# An antibody interface with RelE

The target is the bacterial addiction module toxin RelE: MFVRHFVGGVLRVEILDACLKELRSFPKEVLRDFLDATAKLETGLILSMPLSRSLPSLGAGVHELRLKGKSGIFRVIYFMKKKEAFYMVHAFTKKSQKTPQKNIKLALKRIKRFK

The starting antibody Fv, with each chain numbered sequentially: VH: DVQLQESGPSLVKPSQTLSLTCSVTGDSVTNRFWSWIRKFPGNRLEYMGYVSVSGSTDYNPSLKSRISITRDTSKNQYYLDLNSVTTEDTATYYCANGAFQYWGQGTLVTVSA VL: DIVLTQSPATLSVTPGNSVSLSCRASQSIDSRLHWYQQKSHESPRLLIKFASSAPSGIPSRFSGSGSGTDFTLSINSVETEDFGMYFCQQLYQLPLTFGGGTKLEIK

Backbone model:
């Protein structure tokens, strides 16, 4: 569970344990930008490009955070459930040798389990 | 519980800089967005701006370059500086978190010659 | 900037009666509207979030409705502690803006 969950906030941000492990590998400056983005979501502010992009092909309410650091480009897939909370489900880098499809499939699997 | 308290002068002369401090207890100033809001005579509220977790800022365009919001993590405080004030800046100033759930008590600042 | 227009400016009511306060946005803001209460010599208090959701601890006589541009705060059976100012506030875009307020006062 991510420490920045705001008690009594307008909306909650929850971080799946597997996503939290992935986030720990991000550079400090990228994590700082991630924390800013989650704090905006907790206030109820809408995130838009360039920071956040809707991913409707992955399902209603699915988005990606678009973070950039000195060492590369970073993404966090998240979704909103019933106007009550945002769930951070998969964090990854685009400098990885991994296929883009692997990241999409993993995010969908985690969203499906999460309900 | 998060608590906020404003401090600073109650009287400022025109053309001077209005400087206020918000002291935060119950949380670190680096853990949340922190905002300034003011209430004019006649009960009109105006969002002034915020400082984010990373230290980045957003300012109401109505205040343009007159406003600065900064923080000091060692004192667990954040600050409002409003430059070149006029009598139209007379208001009650509130500090609040970014979700506007925790508010300070407010401090009246009068701008008068 | 998104303009929020509250009406009426002043509403006089006898305790026990029910009232509705209006907030209209200059453009669609979906449901991204909050209602605040401010009593004399107090800081604002969040009453309703996202047009219709009441935070924990808010009396059930307060309810909110609306989406798009037209929003309503309803107070069923007004109590003496309810008198004061009521403000709507949008979170659709920066800068965040507030309505001009409705003063609820005893008849």
């Amino acid at each position: 569970m991510f420490v920045r969950h705001f008690v009594g906030g307008v909306l909650r941000v929850e971080i799946l344990d597997a996503c939290l492990k992935e986030l720990r590998s991000f550079p400090k400056e990228v994590l700082r930008d991630f924390l800013d983005a989650t704090a905006k979501l907790e206030t109820g502010l809408i995130l838009s490009m360039p920071l956040s992009r809707s991913l409707p092909s992955l399902g209603a309410g699915v988005h990606e955070l678009r973070l950039k650091g000195k060492s590369g480009i970073f993404r966090v897939i998240y979704f909103m459930k019933k106007k009550e909370a945002f769930y951070m489900v998969h964090a990854f880098t685009k400098k990885s040798q991994k296929t883009p499809q692997k990241n999409i499939k993993l995010a969908l699997k985690r969203i499906k389990r999460f309900k | 519980d998060v608590q906020l308290q404003e401090s600073g002068p109650s009287l400022v002369k025109p053309s001077q800089t209005l400087s206020l401090t918000c002291s935060v207890t119950g949380d670190s100033v680096t853990n949340r967005f922190w905002s300034w809001i003011r209430k004019f005579p006649g009960n009109r509220l105006e969002y002034m701006g915020y400082v984010s977790v990373s230290g980045s800022t957003d300012y109401n365009p109505s205040l343009k370059s007159r406003i600065s919001i900064t923080r000091d993590t060692s004192k667990n405080q954040y600050y409002l500086d409003l430059n070149s004030v006029t009598t139209e800046d007379t208001a009650t100033y509130y500090c609040a978190n970014g979700a506007f759930q925790y508010w300070g008590q407010g401090t009246l600042v009068t701008v008068s010659a | 900037d998104i303009v929020l227009t509250q009406s009426p400016a002043t509403l006089s009511v006898t305790p026990g009666n029910s009232v509705s306060l209006s907030c209209r946005a200059s453009q669609s803001i979906d449901s991204r509207l909050h209602w605040y209460q401010q009593k004399s010599h107090e800081s604002p208090r969040l009453l309703i979030k996202f047009a219709s959701s009441a935070p924990s601890g808010i009396p059930s006589r307060f309810s909110g409705s609306g989406s798009g541009t037209d929003f309503t705060l309803s107070i069923n059976s007004v109590e003496t502690e309810d008198f004061g100012m009521y403000f709507c506030q949008q979170l659709y875009q920066l800068p965040l803006t507030f309505g001009g307020g409705t003063k609820l006062e005893i008849k």

All structures and effects described here come from computation, not from experiment.

## CDR-L3 and the heavy-chain loops

The first round places L96Y on the light chain, and predicted binding falls far below that of the parent, the best design so far. Light L96, in CDR-L3, only grazes target L45. With tyrosine, no reliable pose emerges, so perhaps the larger ring lacks room. The leucine stays.

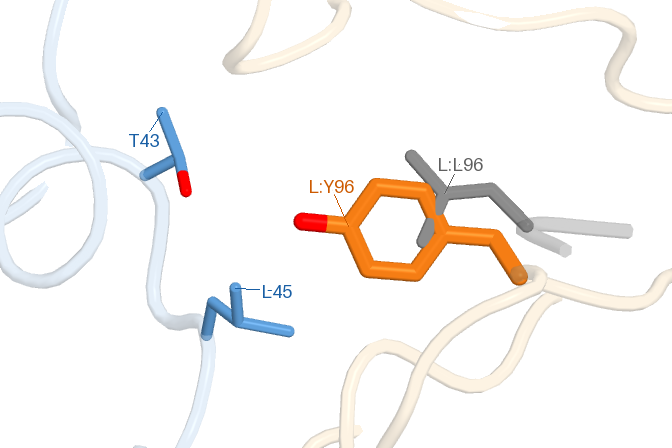
Light L96Y near target T43 and L45, with the old side chain gray, the new one orange and target residues blue. Each close-up shows one of several predicted models, with close polar atoms joined by dashes; a bond that most other predictions lack is treated as absent in the text.

Heavy S56K, when placed in the parent, shifts predicted binding favorably. The CDR-H2 serine just reaches target D36, while lysine brushes both D33 and D36. These contacts are slight, but a positive charge plausibly suits the two acidic residues. The edit is carried forward.

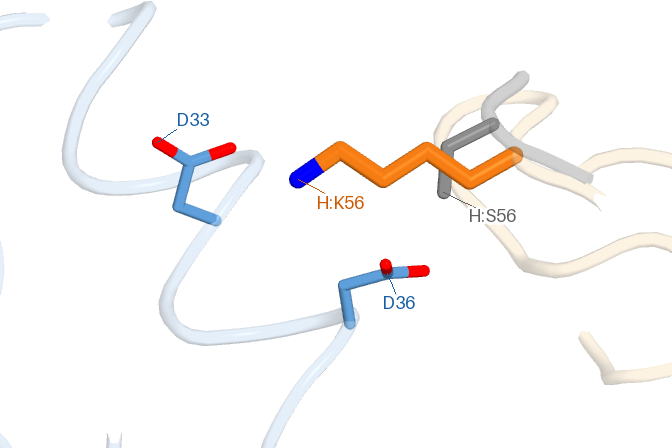
Heavy S56K near target D33 and D36.

The light L94F variant is predicted to bind more weakly than the parent. Leucine at this CDR-L3 position rests against target L45, whereas phenylalanine finds no lasting contact. Both are hydrophobic, so shape probably matters here. The edit is dropped.

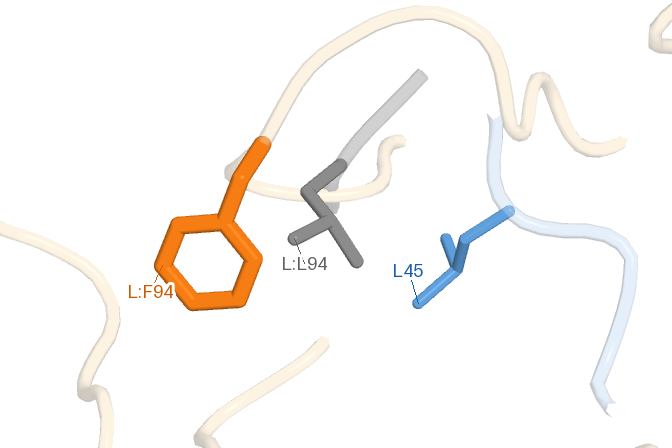
Light L94F near target L45.

With heavy N31E, the modelled interaction is essentially unaffected. The CDR-H1 asparagine skims target H5, and glutamate has no consistent partner. The position appears peripheral, and the parent stands.

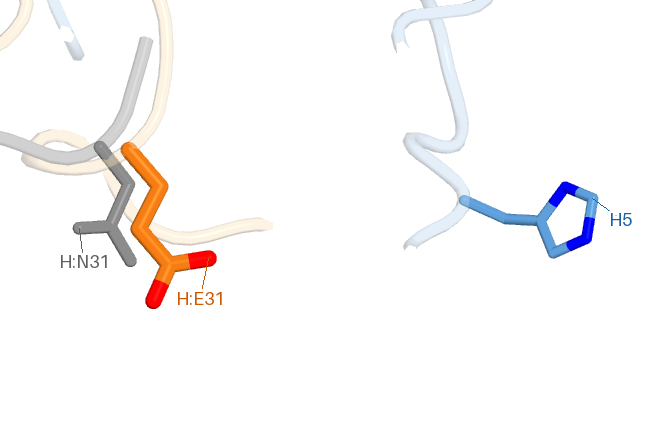
Heavy N31E near target H5.

Relative to the parent, light Y92L makes the predicted interaction neither stronger nor weaker. The CDR-L3 tyrosine lies against target I46, which leucine hardly reaches, and light F50 loses its contact with target G44. Neither contact seems essential, but the edit is not kept.

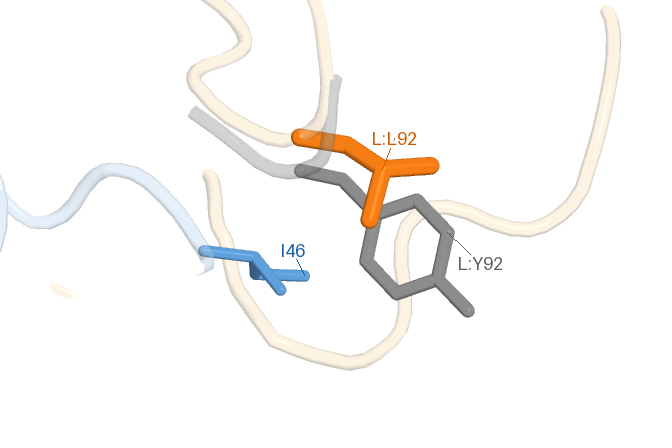
Light Y92L near target I46.

The binder bearing heavy S52N badly underperforms the parent in predicted binding. The CDR-H2 serine hydrogen-bonds to target D36, while the asparagine variant cannot be placed with confidence. An amide can also donate a hydrogen bond, but its longer reach may not fit a site suited to a short hydroxyl side chain. The edit is discarded.

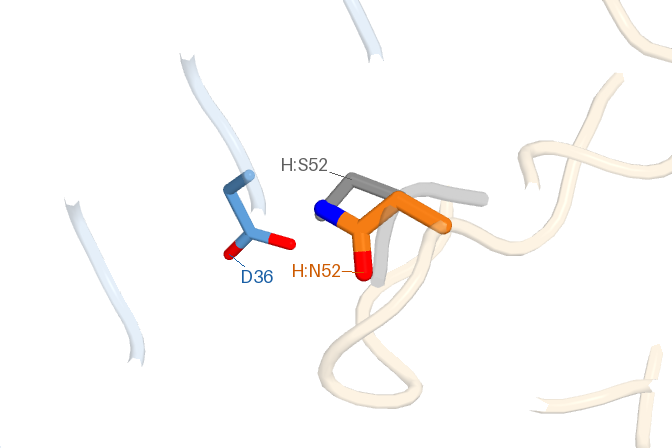
Heavy S52N near target D36.

## Around the target's N-terminal loop

Heavy Q101I takes predicted binding above the parent's. The CDR-H3 glutamine lies on target G8 and G9 and hydrogen-bonds to the G9 backbone. Isoleucine gives up that bond but extends the packing to target V10. Nonpolar coverage of this glycine and valine stretch seems the better trade, even though light F50 loses target G44 and light L94 loses target L45. This variant becomes the parent.

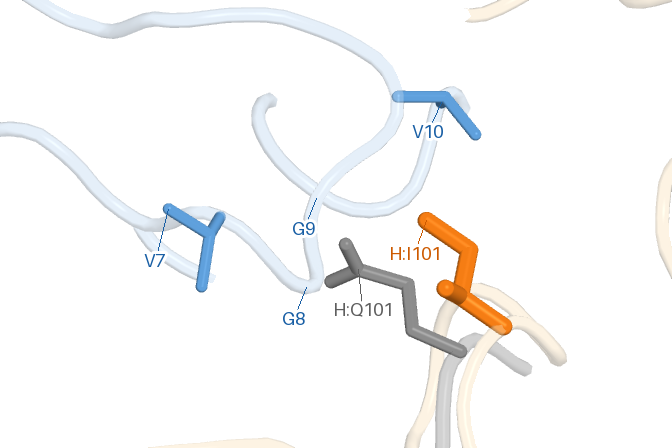
Heavy Q101I near target V7, G8, G9 and V10.

Introducing light H34Y shifts predicted binding unfavorably. The CDR-L1 histidine only grazes target V10. Tyrosine packs against it and hydrogen-bonds to the backbone of target T43, while heavy R32 gains a bond to the backbone of target V7. These added contacts do not explain the decline. Histidine is retained.

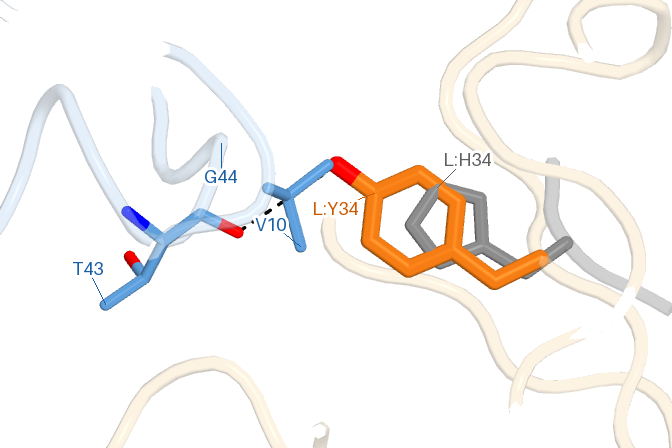
Light H34Y near target V10, T43 and G44.

For heavy R32H, computed binding is on par with the parent's. Arginine and histidine at this CDR-H1 position both lean on target F6, suggesting that either flat group can serve against the aromatic ring. Arginine remains.

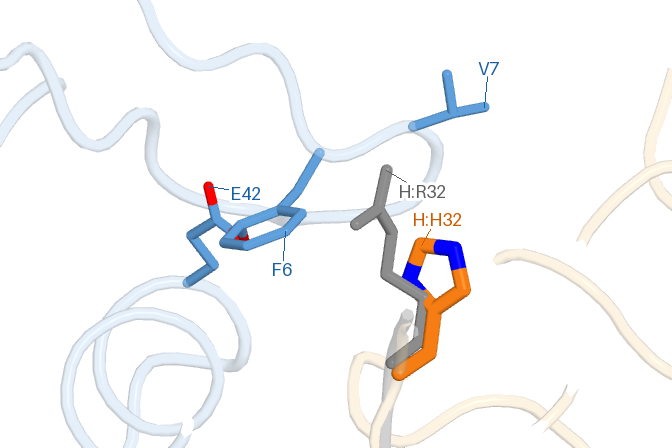
Heavy R32H near target F6, V7 and E42.

The predicted interaction suffers greatly with light K49F. This framework lysine hydrogen-bonds to the backbone of target V10, and the phenylalanine variant yields no trustworthy pose. A bulky ring with no donor probably cannot replace that polar anchor. The parent is unchanged.

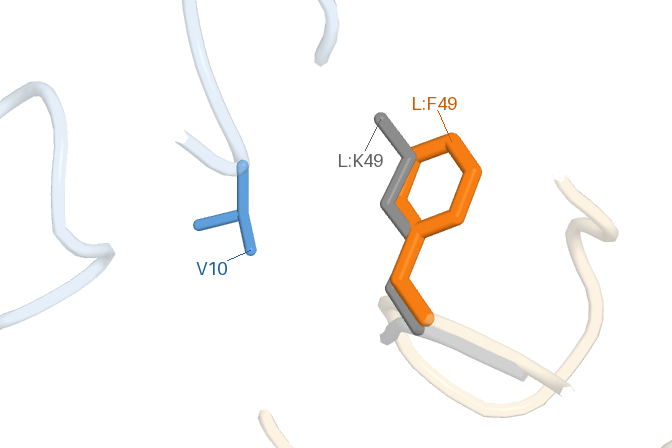
Light K49F near target V10, with the variant laid onto the earlier design's pose.

## The target's helical face and its surroundings

Relative to the parent, heavy R32Y/F33R makes the predicted interaction much weaker. In CDR-H1, heavy R32 rests on target F6, but tyrosine merely skims target H5, V7 and G8. Heavy F33 covers target A39, K40 and T43, while arginine keeps only the first two. Heavy V53 also loses its packing on target D36, though light F50 regains target G44. A positive charge beside target K40 may be costly, but this round cannot separate the two edits. Both are dropped.

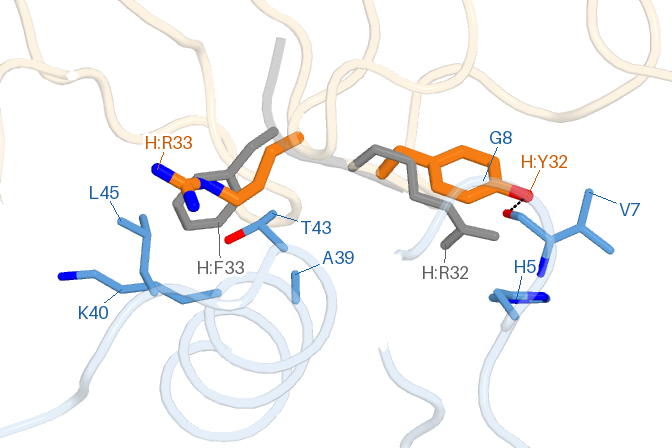
Heavy R32Y/F33R near target H5, V7, G8, A39, K40, T43 and L45.

The binder bearing heavy F33I is predicted to outperform the parent. Like the arginine before it, isoleucine contacts target A39 and K40 without phenylalanine's hold on T43, so that lost contact alone is unlikely to explain the previous round. Heavy S54 gains packing against target D36. A smaller, uncharged side chain may let the neighboring loops settle against the helix. The edit joins the parent.

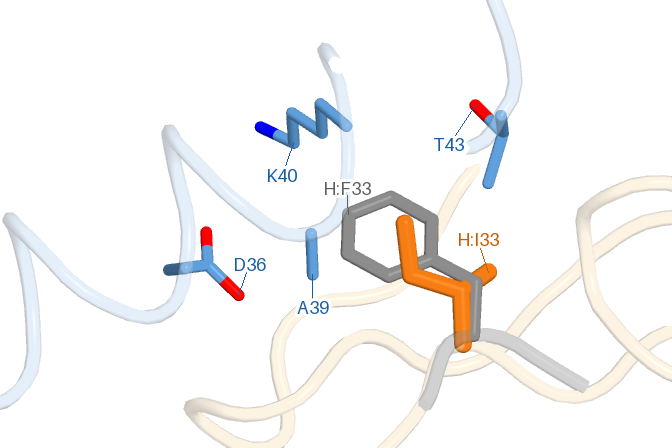
Heavy F33I near target D36, A39, K40 and T43.

Light S31E leaves predicted binding flat against the parent. The CDR-L1 serine just reaches target K83. Glutamate forms a salt bridge with that lysine, and light S52 adds a hydrogen bond to it. The cost of taking charged groups out of water may cancel the gain. The edit is not adopted.

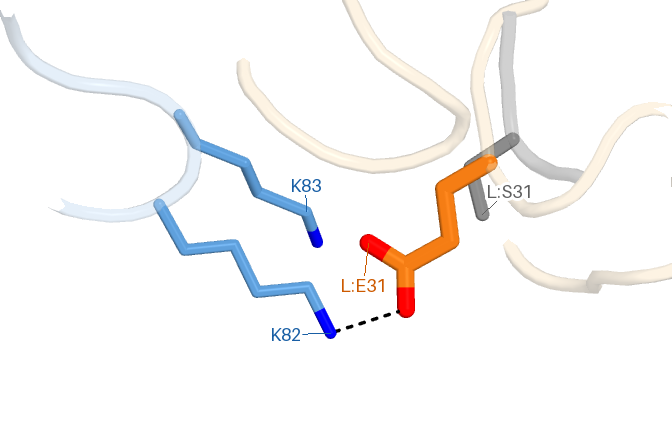
Light S31E near target K82 and K83.

Heavy S54T, placed in the parent, leaves modelled binding about where it was. Threonine preserves this CDR-H2 position's packing on target R32 and D36 and its backbone hydrogen bond to D36, but loses serine's side-chain bond. Elsewhere, heavy R71 comes close to the like-charged target R32, and light H34 packs on target V10. These changes may offset one another, and serine stays.

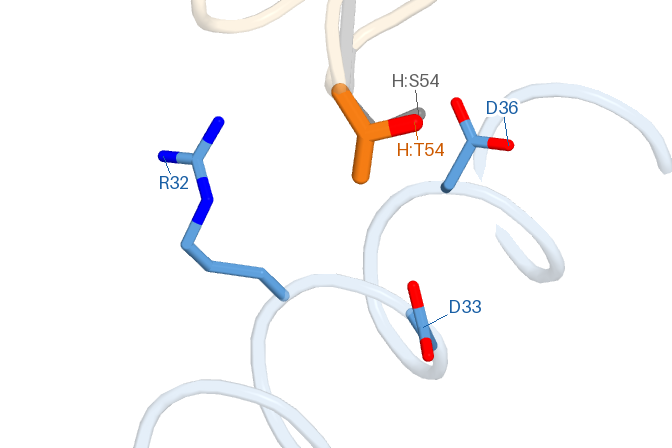
Heavy S54T near target R32, D33 and D36.

The heavy S52T/V53P variant has stronger predicted binding than the parent. Threonine keeps serine's hydrogen bond to target D36 and adds packing there. Unlike the earlier asparagine, it holds a hydroxyl at the same reach as serine. Proline cannot donate valine's backbone hydrogen bond to target D36, but it widens the packing from that residue to target L35 and A39, and may stiffen CDR-H2.

Heavy R32 also gains a salt bridge with target E42, while heavy S54 loses packing on target D36 and light Y92 loses target I46. Neither edit can be credited alone, and both are carried forward.

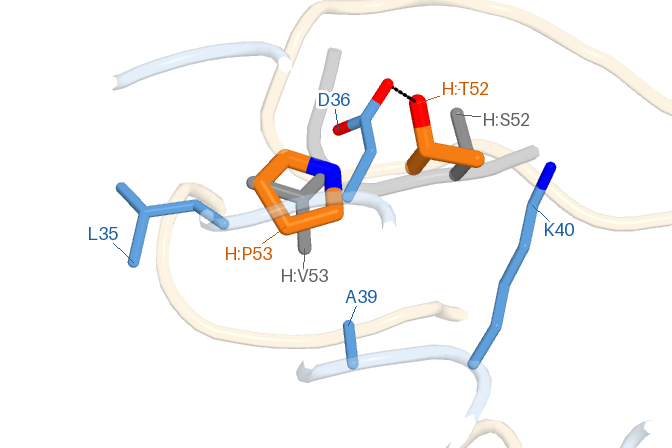
Heavy S52T/V53P near target L35, D36, A39 and K40.

## The light-chain loops

The modelled interaction suffers with light F50Y. The CDR-L2 phenylalanine lies on target V10 and L11, and tyrosine keeps both while reaching target K83. Light Y92 recovers target I46, but heavy A99 loses target T43. The added hydroxyl may disturb the fit, although the contacts give no clear cause. Phenylalanine is kept.

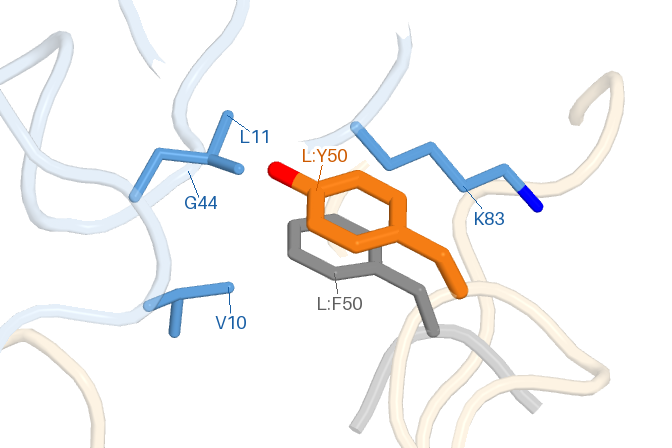
Light F50Y near target V10, L11, G44 and K83.

Compared with the parent, light L91N neither strengthens nor weakens the predicted interaction. In CDR-L3, leucine's packing on target G44 gives way to a hydrogen bond from asparagine to the target T43 backbone. Light Y92 regains target I46, while heavy R32 loses its salt bridge with target E42. The exchange appears even, and the parent stands.

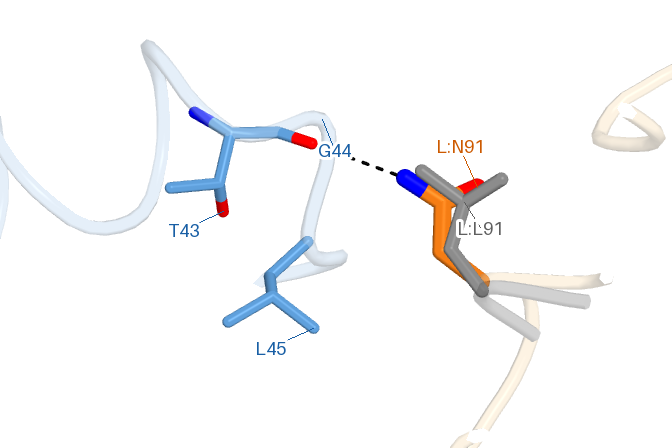
Light L91N near target T43, G44 and L45.

The binder bearing light S53V performs like the parent in predicted binding. Neither serine nor valine at this CDR-L2 position makes sustained contact with the target, which probably explains the indifference. The edit is left out.

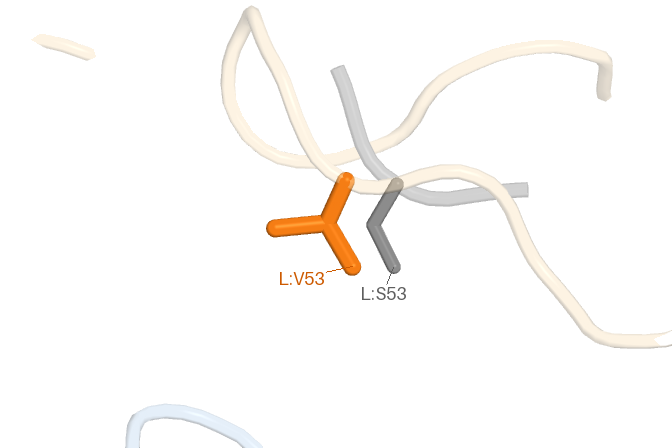
Light S53V, with no target residue close enough to be drawn.

## The assembled interface

The best design carries heavy F33I/S52T/V53P/S56K/Q101I and the original light chain. Its modelled interface is confident, and it is predicted to bind far better than the starting antibody.

Its sequence is: VH: DVQLQESGPSLVKPSQTLSLTCSVTGDSVTNRIWSWIRKFPGNRLEYMGYVTPSGKTDYNPSLKSRISITRDTSKNQYYLDLNSVTTEDTATYYCANGAFIYWGQGTLVTVSA VL: DIVLTQSPATLSVTPGNSVSLSCRASQSIDSRLHWYQQKSHESPRLLIKFASSAPSGIPSRFSGSGSGTDFTLSINSVETEDFGMYFCQQLYQLPLTFGGGTKLEIK

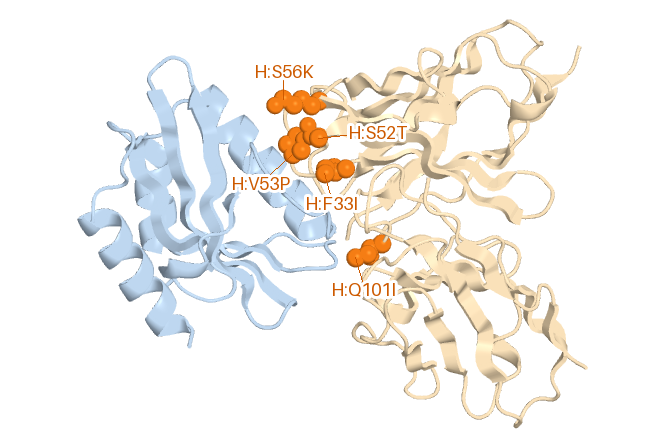
The whole final complex, with the target pale blue, the binder pale orange and side chains that differ from the start as orange spheres.

On the target helix, the predictions favor compact side chains and well-placed hydrogen bonds. Target D36 is held by hydroxyls at heavy 52 and 54, with threonine at 52 favored together with proline at 53. Isoleucine at heavy 33 covers target A39 and K40, and in the final model T43 as well. Lysine at heavy 56 forms a salt bridge with target D33.

Along target G8 to L11, they favor nonpolar cover from isoleucine at heavy 101 and phenylalanine at light 50, with lysine at light 49 bonding to the target V10 backbone. At the target loop from G44 to I46, light R32 bonds to the G44 backbone and packs on I46, and leucines are preferred to the aromatics tried at light 94 and 96.

The edits to avoid, by these predictions, are above all light L96Y, light K49F, heavy S52N and the heavy R32Y/F33R pair, followed by light L94F, H34Y and F50Y. Most put a larger side chain in place of a smaller one. Extra contacts, even a salt bridge to target K83, do not by themselves improve predicted binding.